Sequence changes in a minibinder against Pseudomonas ATPase P

The target was ATPase P from Pseudomonas: MLAIDIPGVGSLRLKHLICDYNGTLAVDGRLIDGVARRLEILGRTLALHVVTGDPLGTAEAELAALDVNLLVLSDDDQAIFKEDYLRTLGMNGVVAIGNGSNDRHMLQKSALGIAVIGPEGASSIALGAADLVALDILSALDMLTHPQRIITSLRC

The starting minibinder was: PRELEFTFLFEEEGDEYIILILVRYSKNKSELYRVTSPDLEELLEEALEVIEEVIKEFEEKEKQ

In silico complex, binder last:
């Protein structure tokens, strides 16, 4: 569990991390260098979840060495299904990370939403739905191991 | 042998009833199904059909 107390906003008690895969954790179906190590560290404090349509069929193999819960989605209504999964985990205990328009609901409705621009860019809809924006996935994951960065950005 | 794990969440949204069915096939692999209907009896029947189909497909894969 990751506890973050944000002056003027309230307290976060995070138990789960949900990440989108393609465009967020991965480029061309492969994990971005440095992601696996950060997920290993975060997995000591948070339950890890990856949600993806996985059109290339590579996510399971790439994540095999990591202790993550992989949810593979159909091509239809991915934004709805990502929000549904968030609900099964308990929205108030989840931090969500994503870059695309189909991440908008999980970014908006999670306890903490982080949009990642990254090498594939980010949807303006995802940016508007999130609480924070990171320039890359490594910086986003590092906010969770350095929560003062989150406090400084969100305090009001 | 591995066994399927099911998690169910019931929701109401507007005029619709919703059952979310999370199926865990292994530590690292799950699927999520969504069933909706304005009629609770239809909802439960459709959810049962999803469950039966998932079980049938899983048992067929275990034979191969």
């Amino acid at each position: 569990m990751l506890a973050i107390d944000i002056p003027g906003v309230g307290s976060l008690r995070l138990k789960h991390l949900i990440c989108d895969y393609n465009g967020t954790l991965a480029v061309d179906g492969r994990l971005i260098d440095g992601v696996a190590r950060r997920l290993e560290i975060l997995g000591r404090t948070l339950a890890l979840h990856v949600v993806t349509g996985d059109p290339l069929g590579t996510a399971e193999a790439e994540l095999a060495a990591l202790d993550v819960n992989l949810l593979v989605l159909s091509d239809d209504d991915q934004a709805i299904f990502k929000e549904d999964y968030l609900r099964t985990l308990g929205m108030n205990g989840v931090v969500a990370i994503g870059n695309g328009s189909n991440d908008r609901h999980m970014l908006q409705k999670s306890a903490l939403g982080i949009a990642v621009i990254g090498p594939e860019g980010a949807s303006s809809i995802a940016l508007g739905a999130a609480d924070l924006v990171a320039l890359d996935i490594l910086s986003a994951l590092d906010m969770l191991t350095h929560p003062q960065r989150i406090i400084t950005s969100l305090r009001c | 042998p591995r066994e399927l794990e099911f998690t169910f969440l019931f929701e109401e949204e507007g005029d619709e009833y919703i059952i979310l069915i999370l199926v865990r096939y292994s530590k690292n692999k799950s699927e999520l199904y969504r069933v909706t209907s304005p009629d609770l009896e239809e909802l439960l029947e459709e959810a049962l059909e999803v469950i039966e189909e998932v079980i049938k497909e899983f048992e067929e894969k275990e034979k191969q």

All structures and binding outcomes were computed, and none was tested experimentally.

Round 1 introduced R24->Q, N28->Y, K29->N and R34->L into the starting binder, the first parent sequence, which had no reliable placement on the target. After these substitutions, the predicted affinity was lower. The variant could not be placed reliably either, so no contacts explained the decline.

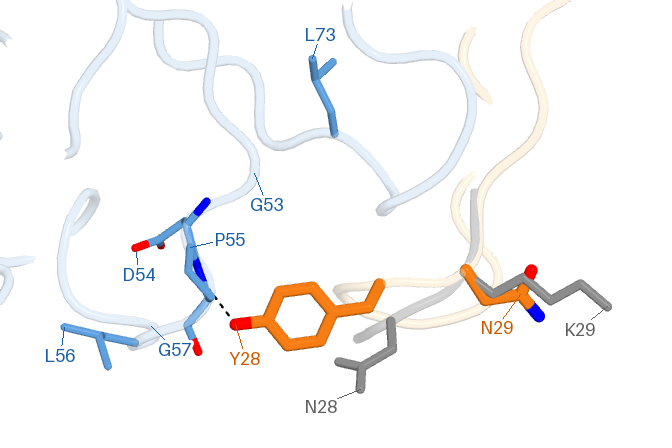
N28->Y and K29->N near target G53, D54, P55, L56, G57 and L73, with the old binder laid onto the new pose, old side chains gray, new ones orange and target residues blue. These views use one predicted model apiece and draw its polar contacts as dashes; some don't hold up in repeat predictions, and the text doesn't count them.

Round 2 applied L9->T, L22->R, R24->Y and L32->A to the strands of the same unplaced binder. The set was predicted to make it bind worse. Its position remained uncertain, leaving the cause unknown.

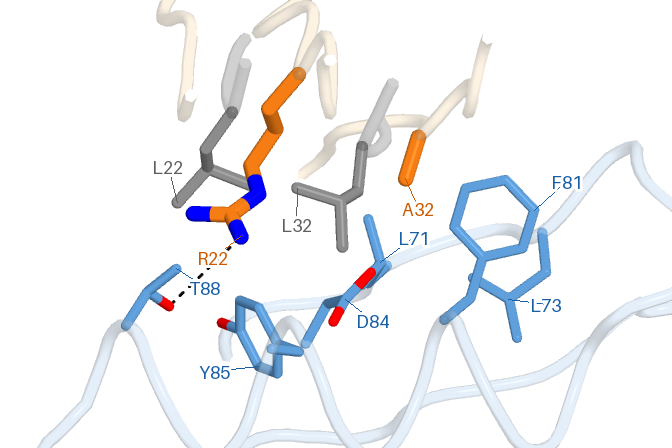
L32->A and L22->R near target L71, L73, F81, D84, Y85 and T88.

Round 3 tested K29->P in the third strand, where the lysine had no assignable contacts. Relative to the parent sequence, the variant was a far better predicted binder, and it was carried forward. P29 lay against target L70 and V72. Its rigid, nonpolar ring may have suited this hydrophobic patch and steadied the adjoining binder loop in this background.

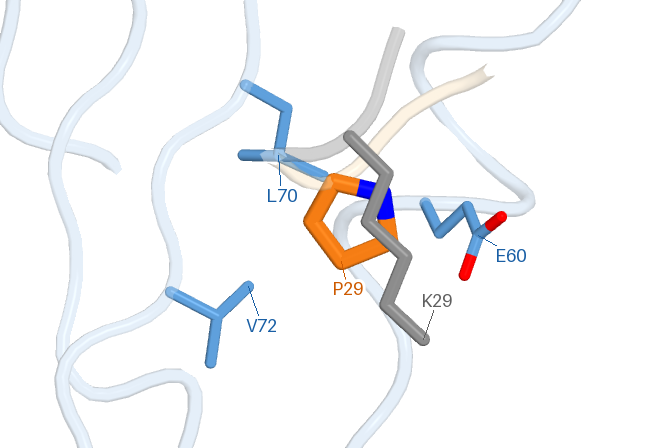
K29->P near target E60, L70 and V72.

Round 4 made T7->I at a first-strand position lacking persistent target contact. The modelled grip loosened, and T7 was retained. The isoleucine also found no stable partner, so the contacts offered no explanation.

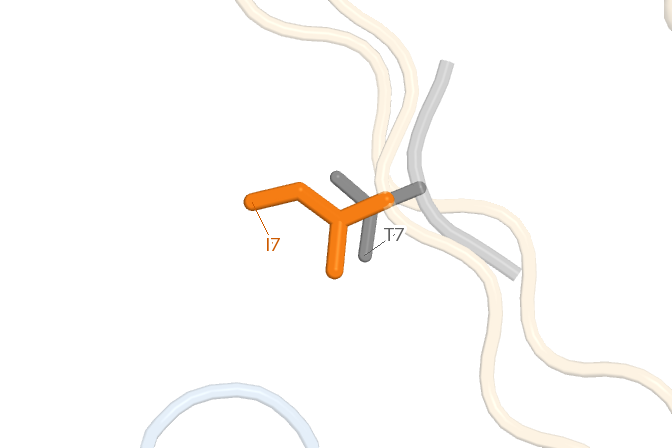
T7->I, with no target residue close enough to draw.

Round 5 combined L9->K, E13->D, N28->Y and L32->I. Binder L9 had touched target R87, E13 had no regular partner, and L32 had rested against target L71, F81, D84 and Y85. Binder N28 had contacted target N69 and L70 and hydrogen-bonded to the backbone of V68 and L70. After the changes, the predicted affinity was much lower. K9 and I32 kept the same partners, but Y28 only grazed target E60. Losing the loop's hydrogen bonds plausibly outweighed new packing by binder P29 and S30, although no substitution was isolated.

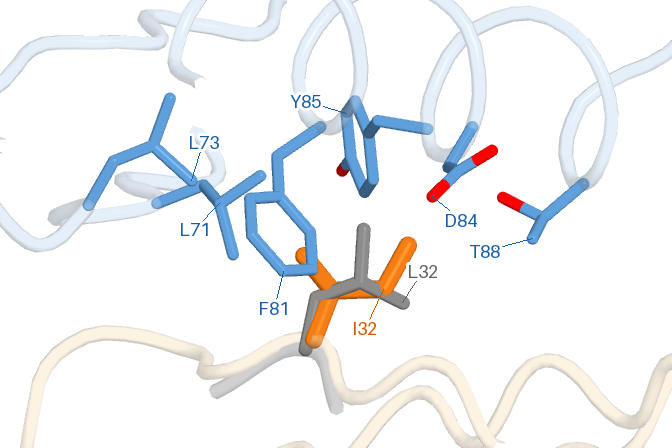
L32->I near target L71, L73, F81, D84, Y85 and T88.

Round 6 placed K61->R in the binder's helix, at a residue with no lasting target contact. The variant was predicted to bind about as well and was not adopted. Arginine preserved the charge and likewise stayed out of the interface.

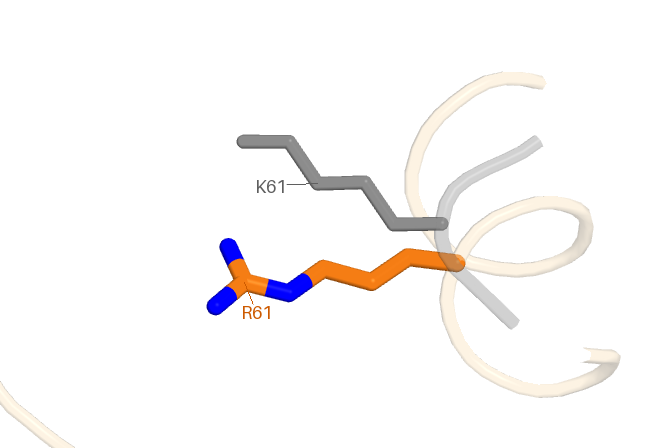
K61->R, with no target residue within drawing range.

Round 7 introduced L22->I, R24->V, Y33->R and R34->M. On the target, Y85 had packed against binder L22, N69 had hydrogen-bonded to R24, and F81 had brushed Y33. Binder R34 had covered target I80 and F81 and formed a salt bridge with D84. The variant was a far poorer predicted binder than the parent sequence and had no dependable placement. Removing both arginines' polar interactions was a possible cause.

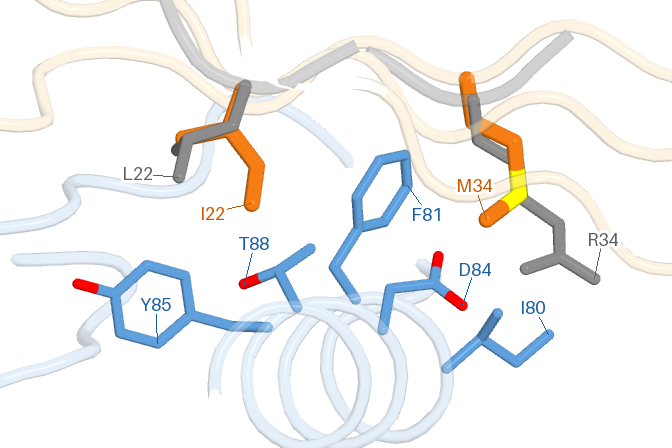
R34->M and L22->I near target I80, F81, D84, Y85 and T88, with the variant laid onto the earlier pose.

Round 8 tested L32->M at the leucine seated against target L71, F81, D84 and Y85. The computed grip weakened. Methionine reached the same residues, suggesting that branched leucine fitted this largely hydrophobic site better than a more flexible chain.

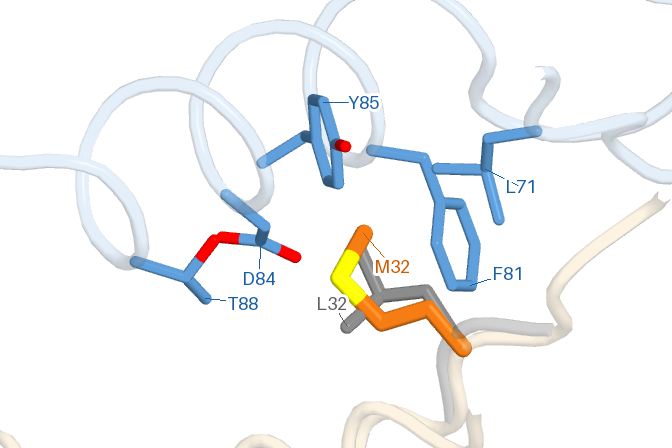
L32->M near target L71, F81, D84, Y85 and T88.

Round 9 combined E3->I, T7->I, P29->K and S30->A. Binder E3 and T7 had lacked stable contacts, P29 had lain on target L70 and V72, and S30 had shared a backbone hydrogen bond with L70. After these substitutions, the predicted affinity was higher, and the variant became the parent sequence. I3 had no steady partner, while I7 grazed target T88, K29 grazed L70, and A30 grazed L70 and L71. Binder N28 lost its hydrogen bonds to the target backbone, but R24 gained one to L70 and packed against N69, and binder L20 reached target R87. The benefit may have come from this rearrangement and could not be assigned to one substitution.

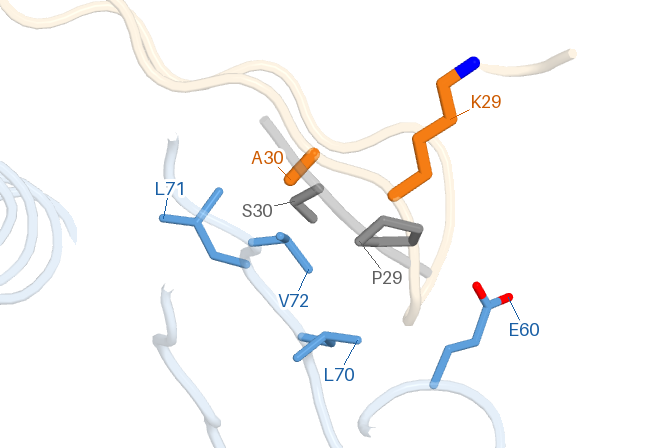
P29->K and S30->A near target E60, L70, L71 and V72.

Round 10 made R24->I. The arginine had lain along target N69 and hydrogen-bonded to Y85 and the L70 backbone. The change was predicted to make binding far worse, and no reliable bound arrangement remained. Isoleucine's short, nonpolar side chain cannot supply those bonds, which suggested that R24 was an anchor.

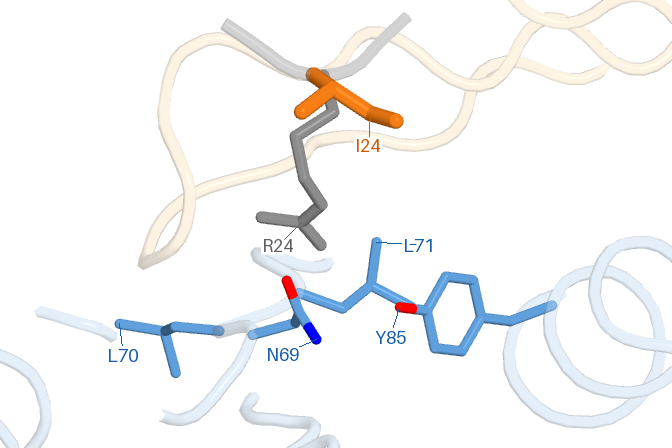
R24->I near target N69, L70, L71 and Y85.

Round 11 tested L9->D where leucine had leaned on target R87. Relative to the parent sequence, the variant was a poorer predicted binder. D9 scarcely reached R87, and although binder E11 gained packing there, binder R34 lost contact with target F81. A complementary charge apparently did not compensate for the shorter side chain.

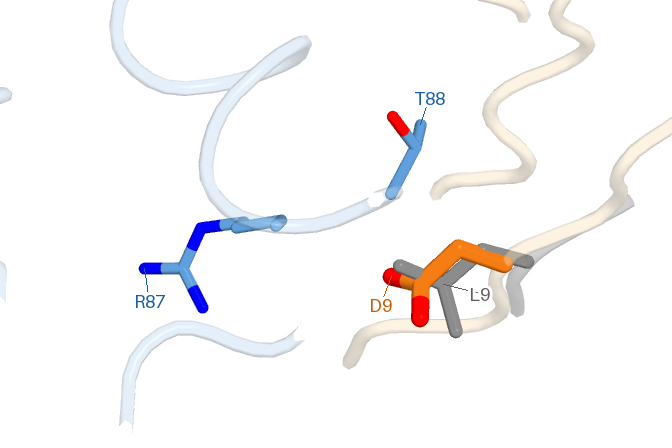
L9->D near target R87 and T88.

Round 12 tried L9->K at the same contact with target R87. The modelled grip was essentially unchanged, and L9 was kept. K9 touched R87 only lightly, while binder E11 again packed against it. The position therefore seemed to depend more on aliphatic length than on a charge opposite to that of R87.

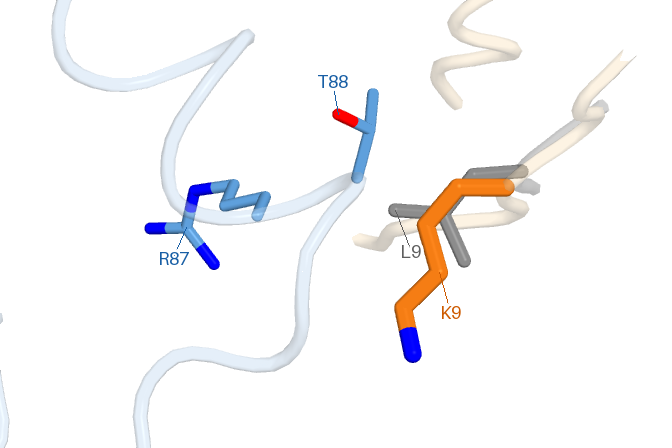
L9->K near target R87 and T88.

Round 13 combined L20->F, K27->A, E31->Q and R34->E. Binder L20 had contacted target D84 and R87, and E31 had skimmed target L71. Binder K27 had formed a salt bridge with target D67 and a backbone hydrogen bond with L70, while R34 had engaged target I80, F81 and D84. Afterwards the predicted affinity was much lower, and the binder's position became uncertain. Both salt bridges had lost their positive partner, and E34 probably repelled target D84, but the effects were not separated.

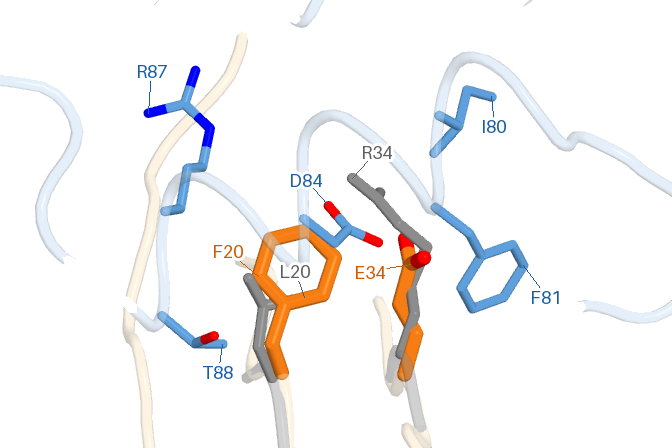
R34->E and L20->F near target I80, F81, D84, R87 and T88, with the variant laid onto the earlier pose.

Round 14 introduced E11->V, R24->A, A30->E and R34->E. Binder E11 had formed a salt bridge with target R87, and A30 had brushed target L70 and L71. R24 had held target N69, L70 and Y85, and R34 had held target I80, F81 and D84. The set was predicted to make binding far worse and yielded no trustworthy complex. Given round 10, losing R24 might have sufficed, with the charge reversal at position 34 a possible further cost.

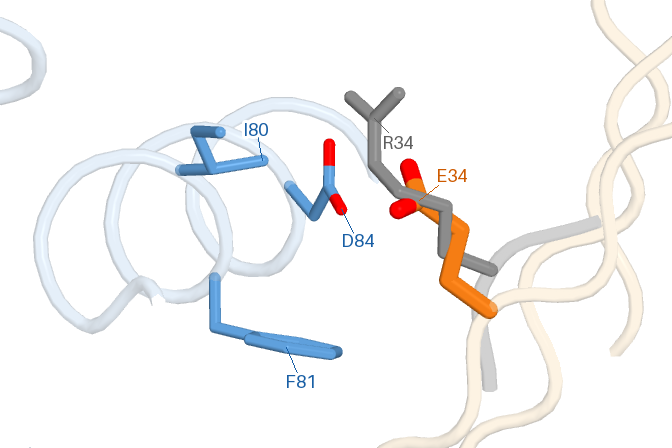
R34->E near target I80, F81 and D84.

Round 15 made N28->K in the loop, where asparagine had touched and hydrogen-bonded to target E60. The variant was a better predicted binder than the parent sequence and replaced it. K28 lay against target E60, L63, A64 and L70 and hydrogen-bonded to the backbone of L66 and V68. Lysine's length probably let it cover nonpolar surface while bringing its amine to carbonyls just beyond the target helix.

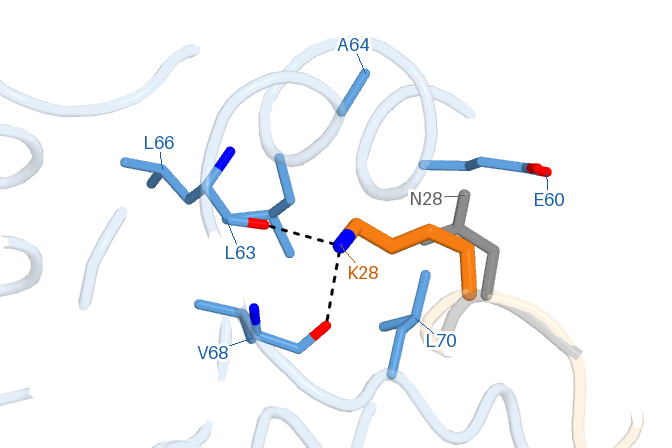
N28->K near target E60, L63, A64, L66, V68 and L70.

Round 16 revisited K29->P, with the lysine now forming a salt bridge to target E60. The modelled grip loosened greatly. P29 contacted target E60, L70 and V72, and binder A30 gained a backbone hydrogen bond to L70. However, the E60 salt bridge was gone, binder K27 lost its bridge to target D67, and R24 exchanged its hydrogen bond to target L70 for one to N69. The rigidity that may have helped in round 3 seemed incompatible with the rearranged interface.

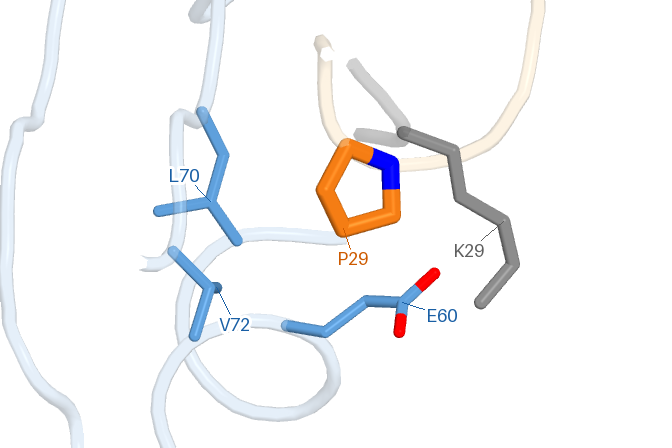
K29->P near target E60, L70 and V72.

Round 17 combined E11->W, L22->D, R24->I and K27->T. Binder E11 had grazed target R87, and L22 had rested on target Y85. R24 had engaged target N69, L70 and Y85, and K27 had engaged target D67, V68 and L70. After these substitutions, the predicted affinity was much lower. W11 packed against target R87, and D22 touched Y85 and hydrogen-bonded to T88, but I24 hardly reached N69 and T27 had no stable contact. Binder K28 took over the interactions with target D67 and L70 while leaving E60, L63 and A64. The new contacts probably could not offset the loss of R24 and K27.

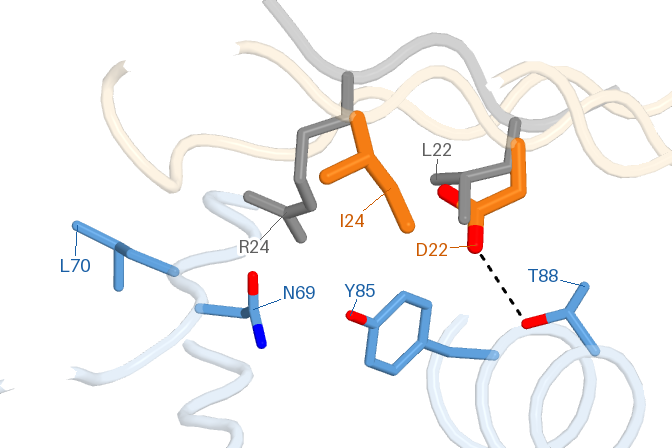
L22->D and R24->I near target N69, L70, Y85 and T88.

The best design came from round 15, carried E3->I, T7->I, N28->K and S30->A, and was predicted to bind far better than the start, with a confidently modelled interface: PRILEFIFLFEEEGDEYIILILVRYSKKKAELYRVTSPDLEELLEEALEVIEEVIKEFEEKEKQ

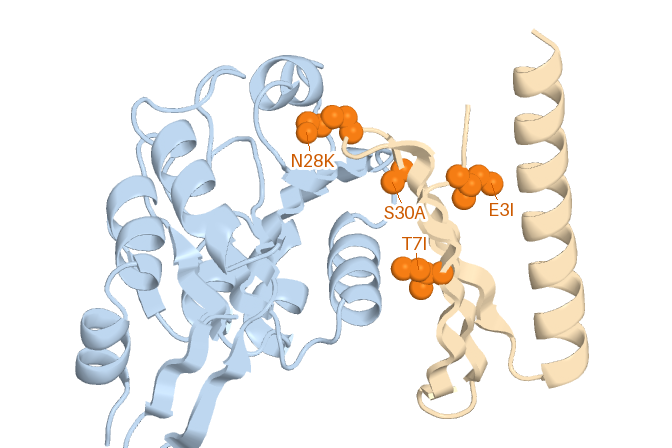
The final complex, with the target pale blue, the binder pale orange and side chains that differ from the start shown as orange spheres.

Overall, the predictions favored long, basic binder side chains: R24 for target N69, Y85 and the L70 backbone, K27 for D67, K28 for the surface from E60 to L70, K29 for E60, and R34 for I80, F81 and D84. Single substitutions supported positions 24, 28 and, in the final background, 29, whereas 27 and 34 were changed only in groups. Binder leucines supplied the nonpolar packing, with L32 against target L71, F81 and Y85, L22 against Y85, and L9 and L20 against R87, although position 9 tolerated lysine. The predictions disfavored removing R24, methionine at 32, aspartate at 9, combinations placing an acid at 34, and proline at 29 once K28 and the other retained substitutions were present.